# Substitutions in a minibinder for a tail terminator

An arginine stands on a strand of the tail terminator protein, offering a positive charge at its tip and a long stem to lean against. Around it lie more arginines, some glutamates and a few nonpolar side chains. This is the site for an 89-residue minibinder.

The tail terminator sequence, possibly one domain of the protein: MRLDDPQATTALRQLLLKLVEGIPISTQLPREVTVPRIRIERVGGKDENRVTASPRFAIQIYAADGPAAERITGQLALALLEGEWPGTRTAAGHRLRGWEEESVMSFPDPDRTDLARWQILGRLRISKLRPA

The starting binder: SEEEEDREYRRYLRREIRRRPGLSRRDKDDLEDYLDYQPEGDDDEFVRVKRELKRLYMRLRRRGNEEGARLVAALLIAIALIWIRRRPR

In silico complex, binder last:
């Protein structure tokens, strides 16, 4: 069987857009960062088995101050844990299967010391197969 | 019709997966993804086995052999589990 690339970074972005309202989400930061803003970066991961991929992501939340960054991060982490999104399909047709949180922490950006940043690290479980 | 038979087949398999003892939630998810997969072209042994067992299931159902059809569905699930659990190459 040939396995398709599940386009996991795009899939995570689309999921997060459904889970939070009014916060821009991107893989690249603009030169001028307006807050609040979420950046996602793929940072590794392996396949679980022949059907399921488990890429690892850093989800980075920028805000004007620590309490705001922590609040948004906590809300998003809870939505990832408790949401009804497992079983839904991405735009490319791959099923989202779950989120496995690895850490949630304050993670200052040394290049943007005027902003607060928090990070959620985890794995997105996503099917490598496209259902009909 | 063929479409109606296919819809019934998928419903039946989903039910059998859900009630099969000894399967974790992840096993059931993997099985659903494997069984719902519809490749657009020729593929490996996975596609051929799935297609041939579906054909056998349908033939047995048309002949009224419900017990045989049930056994074929159980076999498909067992084979799918073995395939899913093999190490990636």
């Amino acid at each position: 069987m040939r396995l398709d690339d599940p386009q996991a970074t795009t899939a995570l972005r689309q999921l997060l857009l459904k889970l939070v309202e009014g916060i821009p989400i991107s893989t690249q930061l603009p030169r001028e960062v307006t807050v609040p803003r979420i950046r996602i970066e793929r940072v590794g991961g392996k396949d679980e088995n022949r059907v399921t991929a488990s890429p690892r992501f850093a989800i980075q939340i920028y805000a004007a101050d620590g309490p705001a960054a922590e609040r948004i991060t906590g809300q998003l982490a809870l939505a990832l844990l408790e949401g009804e999104w497992p079983g839904t399909r991405t735009a490319a047709g791959h099923r989202l299967r779950g989120w496995e949180e690895e850490s949630v922490m304050s993670f200052p950006d040394p290049d943007r010391t005027d902003l607060a940043r928090w990070q959620i690290l985890g794995r997105l479980r996503i099917s490598k197969l496209r259902p009909a | 019709s063929e479409e109606e038979e296919d819809r019934e087949y998928r419903r039946y398999l989903r039910r059998e997966i859900r009630r099969r003892p000894g399967l974790s939630r992840r096993d059931k998810d993997d099985l659903e993804d494997y069984l719902d997969y519809q490749p657009e072209g020729d593929d490996d042994e996975f596609v051929r086995v799935k297609r041939e067992l579906k054909r056998l299931y349908m033939r047995l159902r048309r002949r009224g052999n419900e017990e045989g059809a049930r056994l074929v569905a159980a076999l498909l699930i067992a084979i799918a589990l073995i395939w899913i659990r093999r190490r990636p190459r």

Every structure and outcome here is a prediction model's informed guess, and nothing has been measured.

That arginine is the target's R97. At the start, the binder's second helix lays D29 and D33 against it, with R26 and D30 alongside. The following loop supplies D36 and Y37, while W83 and I84 on the fourth helix meet the target's loop around R50. Each design is made from the running best and compared with it.

1. What does D43→L do in a binder loop? It is predicted to weaken binding. D43 has no lasting contact with the target, yet with leucine the model cannot place the binder reliably. The contacts do not explain this, though the aspartate may help shape its own loop.

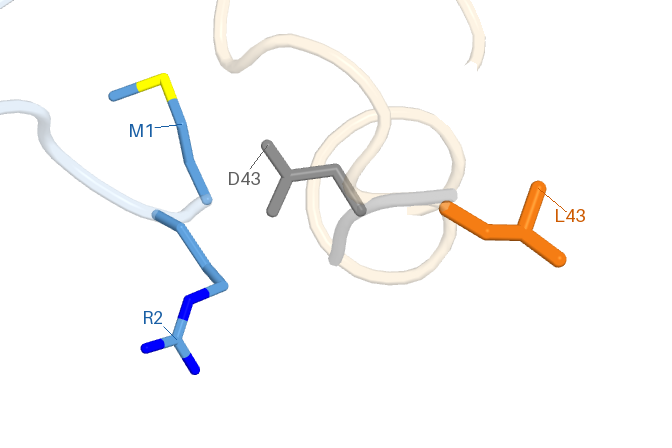
D43→L laid onto the earlier pose near target M1 and R2, with the old side chain gray, the new one orange and target residues blue. Dashes in these pictures mark polar contacts in a single prediction; the description keeps to bonds found in a majority of the models.

2. How do R26→Y, D33→F and Y37→I fare together? The calculation disfavors them. Binder R26 forms salt bridges with target E48 and E100, D33 pairs with target R95 and R97, and Y37 rests on target M1 and L129. The new design has no dependable pose. Aromatic rings cannot replace those charge pairs, a plausible cause, although the three substitutions cannot be judged separately.

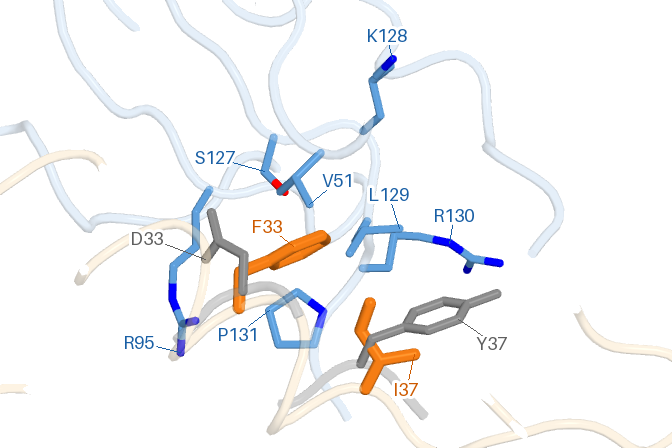
D33→F and Y37→I on the earlier pose, with target V51, R95, S127 and L129.

3. What about lengthening two aspartates, with D29→E and D43→E? This design is far inferior by the score. Binder D29 lies against target R97, making a salt bridge and a hydrogen bond involving the backbone, while D43 has no regular partner. With glutamates, the binder's placement becomes uncertain. The charges are unchanged, so length seems to matter at one position or both.

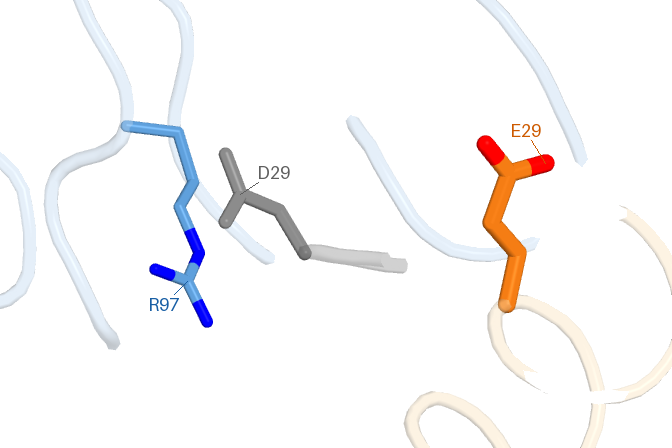
D29→E on the earlier pose, beside target R97.

4. What happens with D30→Y and I84→H? Predicted binding is about the same, and the running best stays. The tyrosine rests on target N49 and V51 but gives up the aspartate's hydrogen bonds to N49 and T52. The histidine only grazes N49, where isoleucine sat against N49 and V51. The binder shifts: its D33 and D36 lose their salt bridges to target R95, while its D44 gains one to target R50 and its Y37 reaches V51. Gains and losses appear to cancel.

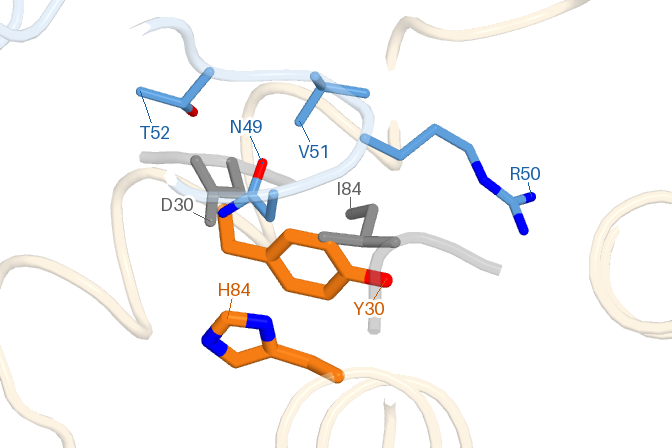
D30→Y and I84→H, with target N49, R50, V51 and T52.

5. How does the second helix take D29→T, D30→Q and D33→E? The combination is predicted to weaken binding. The original aspartates form a row facing target R97, N49, T52 and R95, and the altered binder finds no trustworthy position. Two charges disappear and the third moves outward, which could spoil the fit of these short polar contacts.

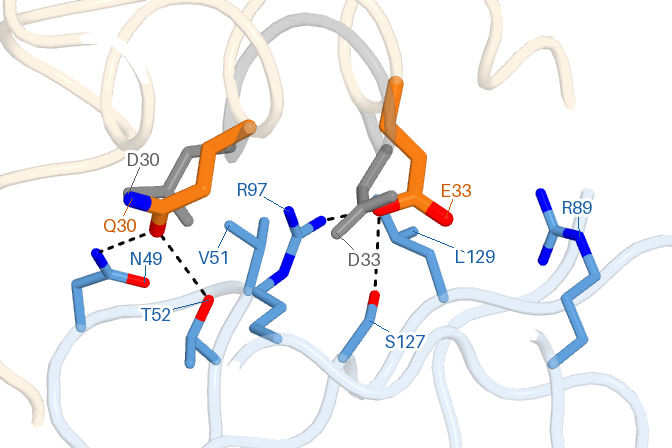
D33→E and D30→Q, with target N49, T52, R97 and S127.

6. What follows from D33→M with D44→E? The calculation strongly disfavors the pair. Binder D33 bridges target R95 and R97 and hydrogen-bonds to S127, whereas D44, on the third helix, only brushes target R50. No clear binding arrangement emerges afterward. Putting uncharged methionine between arginines is the likelier problem, though it is not tested alone.

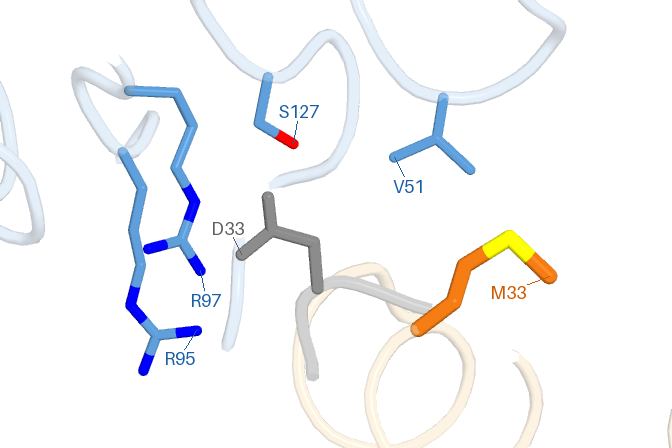
D33→M on the earlier pose, with target R95, R97 and S127.

7. What is the effect of F46→Y, I84→T and R86→Q? Binding is predicted to be much weaker. Binder F46, on the third helix, has no consistent target contact, I84 sits against target N49 and V51, and R86 in the tail lies near the like-charged target R50. The new pose is unreliable. Threonine offers less nonpolar surface than isoleucine, but the other substitutions could also be responsible.

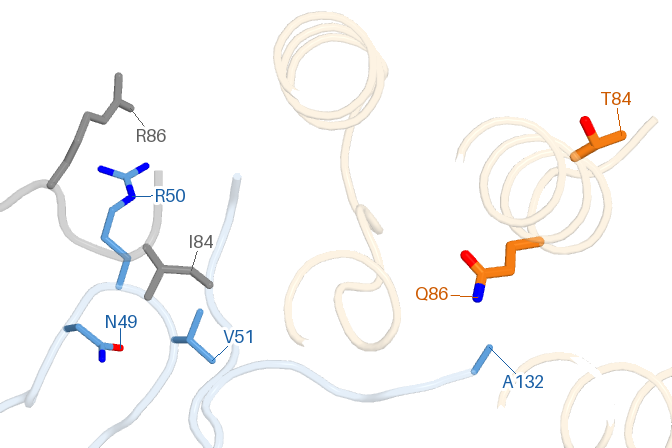
I84→T and R86→Q on the earlier pose, with target N49, R50 and V51.

8. What does D36→P do just after the second helix? It is predicted to strengthen binding, and this design becomes the running best. The aspartate's salt bridge to target R95 goes, and the proline has no steady partner. Binder Y34 comes to rest on target V51, while D29 loses its salt bridge to R97 and D33 its hydrogen bond to S127. Those changes hardly explain a gain. Proline restricts the backbone, so it may hold the loop in a useful shape.

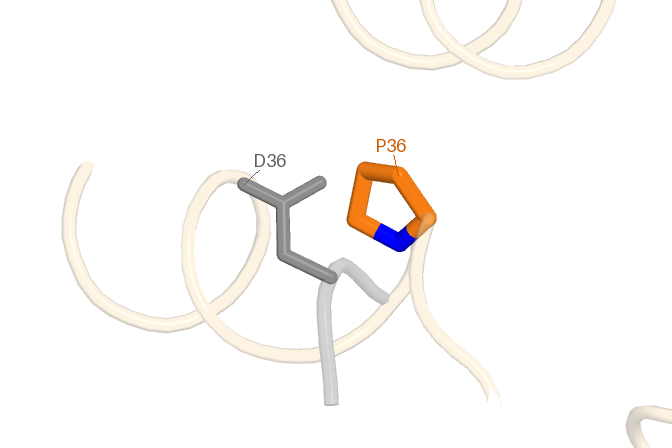
D36→P, with the old binder laid onto the new pose and no target residue close enough to draw.

9. With P36 in place, how does D29→Y fare? It is far inferior by the score. The aspartate nestles against target R97 and keeps the hydrogen bond involving the backbone, but with tyrosine the model cannot settle on a pose. This lone substitution suggests that a bulky, neutral ring is a poor replacement for a short acid beside the arginine.

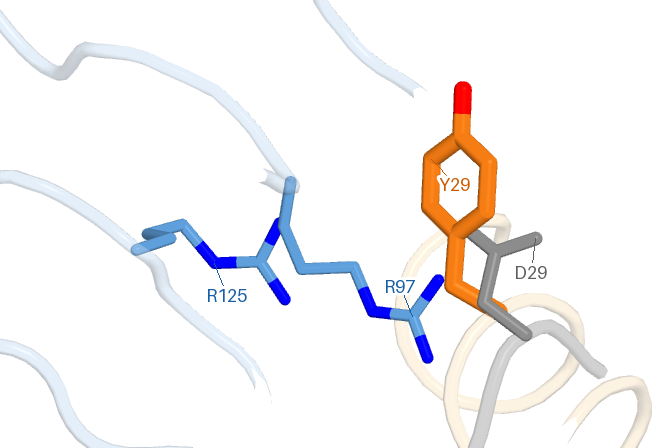
D29→Y, with target R97 and R125.

10. What comes of D30→S with R86→K? The calculation favors the pair, and both carry forward into the running best. Serine keeps the hydrogen bonds to target N49 and T52 and the contact with V51. Lysine remains near the positive target R50 and now leans on it. Binder D29 trades its hydrogen bond with R97 for a salt bridge to target R125, and R26 moves its packing from R125 to E48. Serine may do the same job with less bulk and no charge, but this design cannot divide the credit.

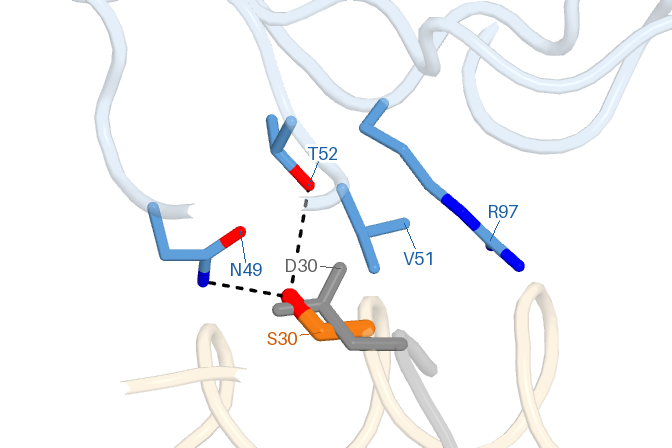
D30→S, with target N49, V51, T52 and R97.

11. How do Y12→N on the binder's first helix and E45→Q and K50→E on its third work out? The design is superior by the score, and all three join the running best. None of the new residues holds a target contact, and binder E45's salt bridge to target R50 is lost. Elsewhere, binder D33 regains its hydrogen bond to S127, P36 meets M1 and Y37 reaches L3, while Y34 leaves V51 and L129. The benefit seems indirect, perhaps from altered helix packing or a more negative binder facing an arginine-rich site.

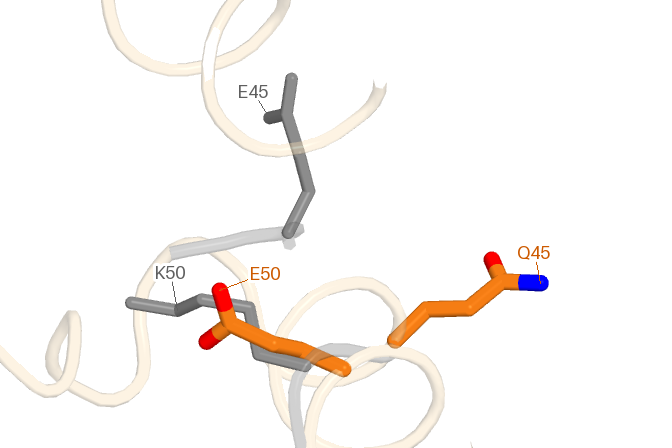
E45→Q and K50→E, with the old binder laid onto the new pose and no target residue near enough to draw.

12. What if S30→D restores the original residue? Predicted binding weakens sharply. Serine hydrogen-bonds to target N49 and T52, and with aspartate no convincing pose remains. Aspartate made those same bonds in the starting binder, so its suitability evidently depends on the rest of the sequence. In this background, the comparison isolates a preference for serine.

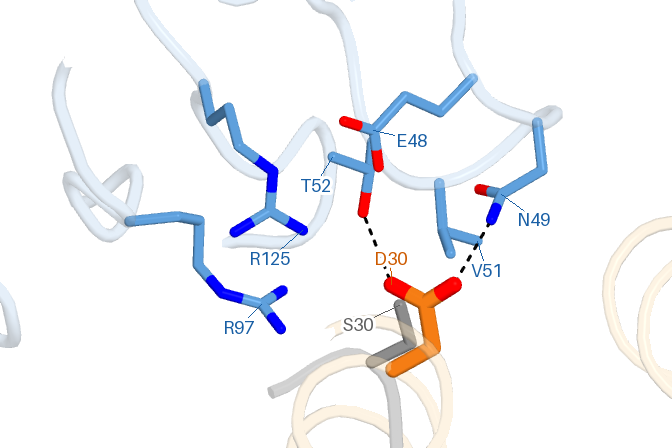
S30→D, with target E48, N49, V51 and T52.

13. How does the binder respond to S30→T, E32→F and D33→E? The calculation disfavors them by a wide margin. Before the change, S30 bonds to target N49 and T52, E32 skims R97, and D33 holds R95, R97 and S127. Afterward the binder's position is in doubt. Threonine keeps the hydroxyl and glutamate keeps the charge, so the trouble may be their added bulk, or the new ring between them.

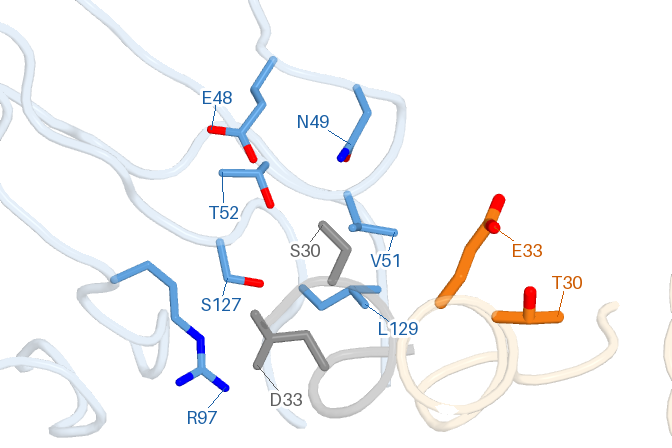
D33→E and S30→T on the earlier pose, with target N49, T52, R97 and S127.

14. Where do D29→P, S30→A and K86→R lead? They are predicted to weaken binding greatly. Proline still touches target R97 but cannot make the aspartate's salt bridges to R97 and R125, and it may strain the helix. Alanine rests on target V51 without serine's hydrogen bonds. Where lysine barely reached target R50, arginine puts a like charge close by. Any of these could contribute.

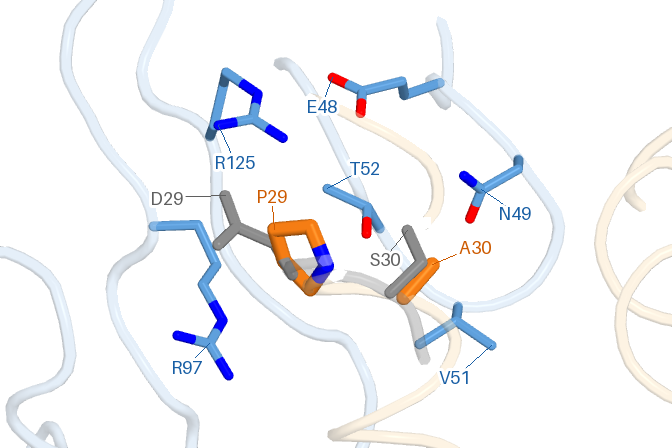
S30→A and D29→P, with target N49, V51, T52, R97 and R125.

15. What about P36→M with K86→R? The result is much inferior by the score. Binder P36 lies against target M1, and K86 is at the fringe of target R50. Their replacements leave the pose unresolved. Methionine is also nonpolar but lacks proline's backbone constraint, which may matter, although the arginine could share the blame.

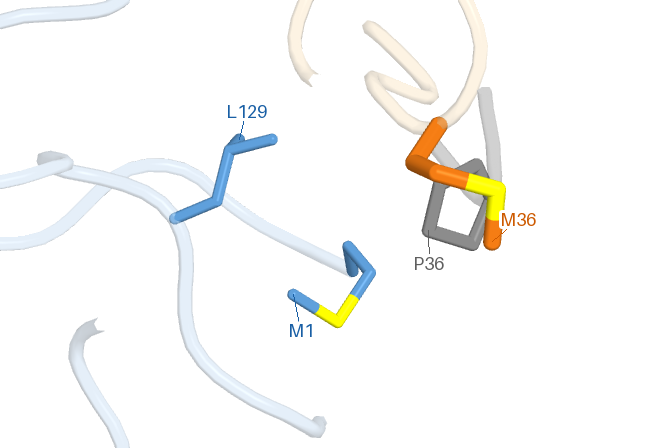
P36→M, with target M1 and L129.

16. What does S30→T do by itself? The calculation strongly disfavors it. Threonine has a hydroxyl that could in principle take over serine's bonds to target N49 and T52, yet the model finds no secure placement. Its extra methyl group may crowd the target's loop in this pose or sit poorly in the binder's helix.

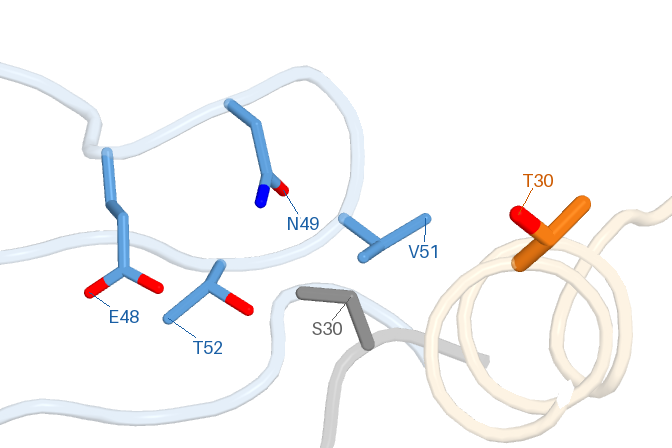
S30→T on the earlier pose, with target E48, N49, V51 and T52.

17. And how does S30→N fare? Binding is again predicted to be far weaker. Asparagine keeps the hydrogen bond to target T52 and touches V51, but loses the bond to N49. Binder D29 also loses its salt bridge to target R125, against which R26 now rests. The longer side chain seems to disturb its neighbors' contacts as well as its own.

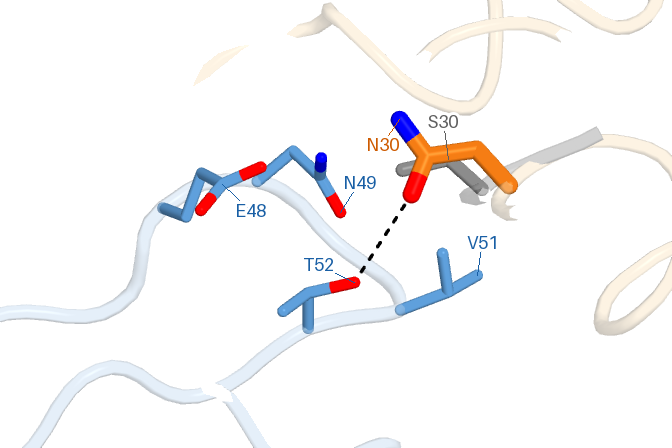
S30→N, with target E48, N49, V51 and T52.

18. What happens with P36→E, W83→F and I84→M? This design is heavily disfavored by the calculation. Binder P36 touches target M1, W83 and I84 both hydrogen-bond with target R50 through backbone atoms, and their side chains cover N49, R50 and V51. The new binder has no credible pose. Loosening the loop and reshaping the nonpolar patch are both possible causes.

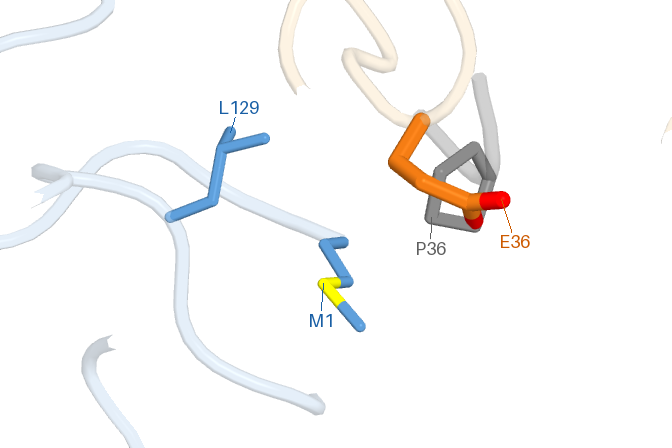
P36→E, with target M1 and L129.

19. How do R26→Y and E32→L perform? They are predicted to weaken binding substantially. Binder R26 leans on target E48 and pairs with E48 and E100, while E32 hardly reaches target R97. With the substitutions, the model is unsure where the binder sits. Losing the arginine's salt bridges is the more likely cause, consistent with design 2, but R26→Y is never tested alone.

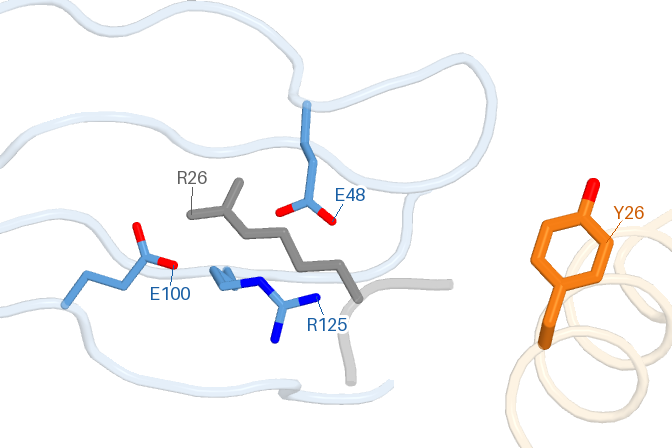
R26→Y on the earlier pose, with target E48, E100 and R125.

The overall best is design 11, which carries Y12→N, D30→S, D36→P, E45→Q, K50→E and R86→K. It is far superior to the starting binder by the score, and its interface is predicted with confidence.

The final binder: SEEEEDREYRRNLRREIRRRPGLSRRDKDSLEDYLPYQPEGDDDQFVRVERELKRLYMRLRRRGNEEGARLVAALLIAIALIWIRKRPR

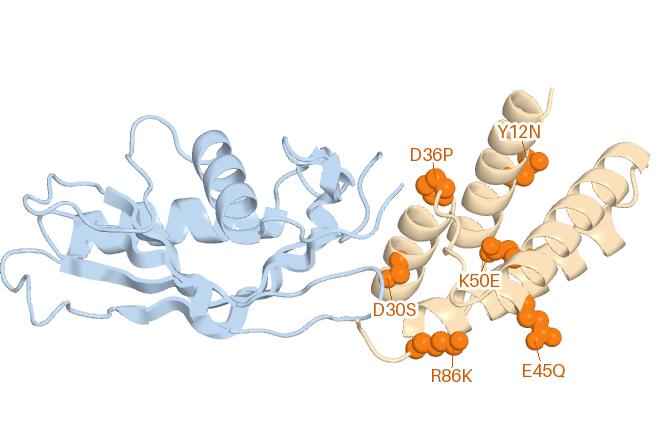
The whole final complex, with the target pale blue, the binder pale orange and the side chains that differ from the start as orange spheres.

The predictions favor a binder whose second helix matches this target's charges with side chains of the right length. That means arginine at binder position 26 for target E48 and E100, aspartate at 29 for R97 and R125, and aspartate at 33 for R95, R97 and S127. At position 30 they favor serine, small and able to hydrogen-bond to target N49 and T52.

Around that polar center, the calculation prefers proline at binder position 36 and retains Y37 against target M1, L3 and L129. W83 and I84 supply broad nonpolar side chains for the target's loop from N49 to V51. The evidence is firmest for positions 29, 30 and 36, since the other interface positions change only in combination.

The predictions argue against aromatic or nonpolar replacements for the charged residues, against lengthening the aspartates, and against threonine, asparagine or aspartate at position 30 in the final pose. They also advise care with residues that make no contact, such as binder D43, which can still affect predicted binding.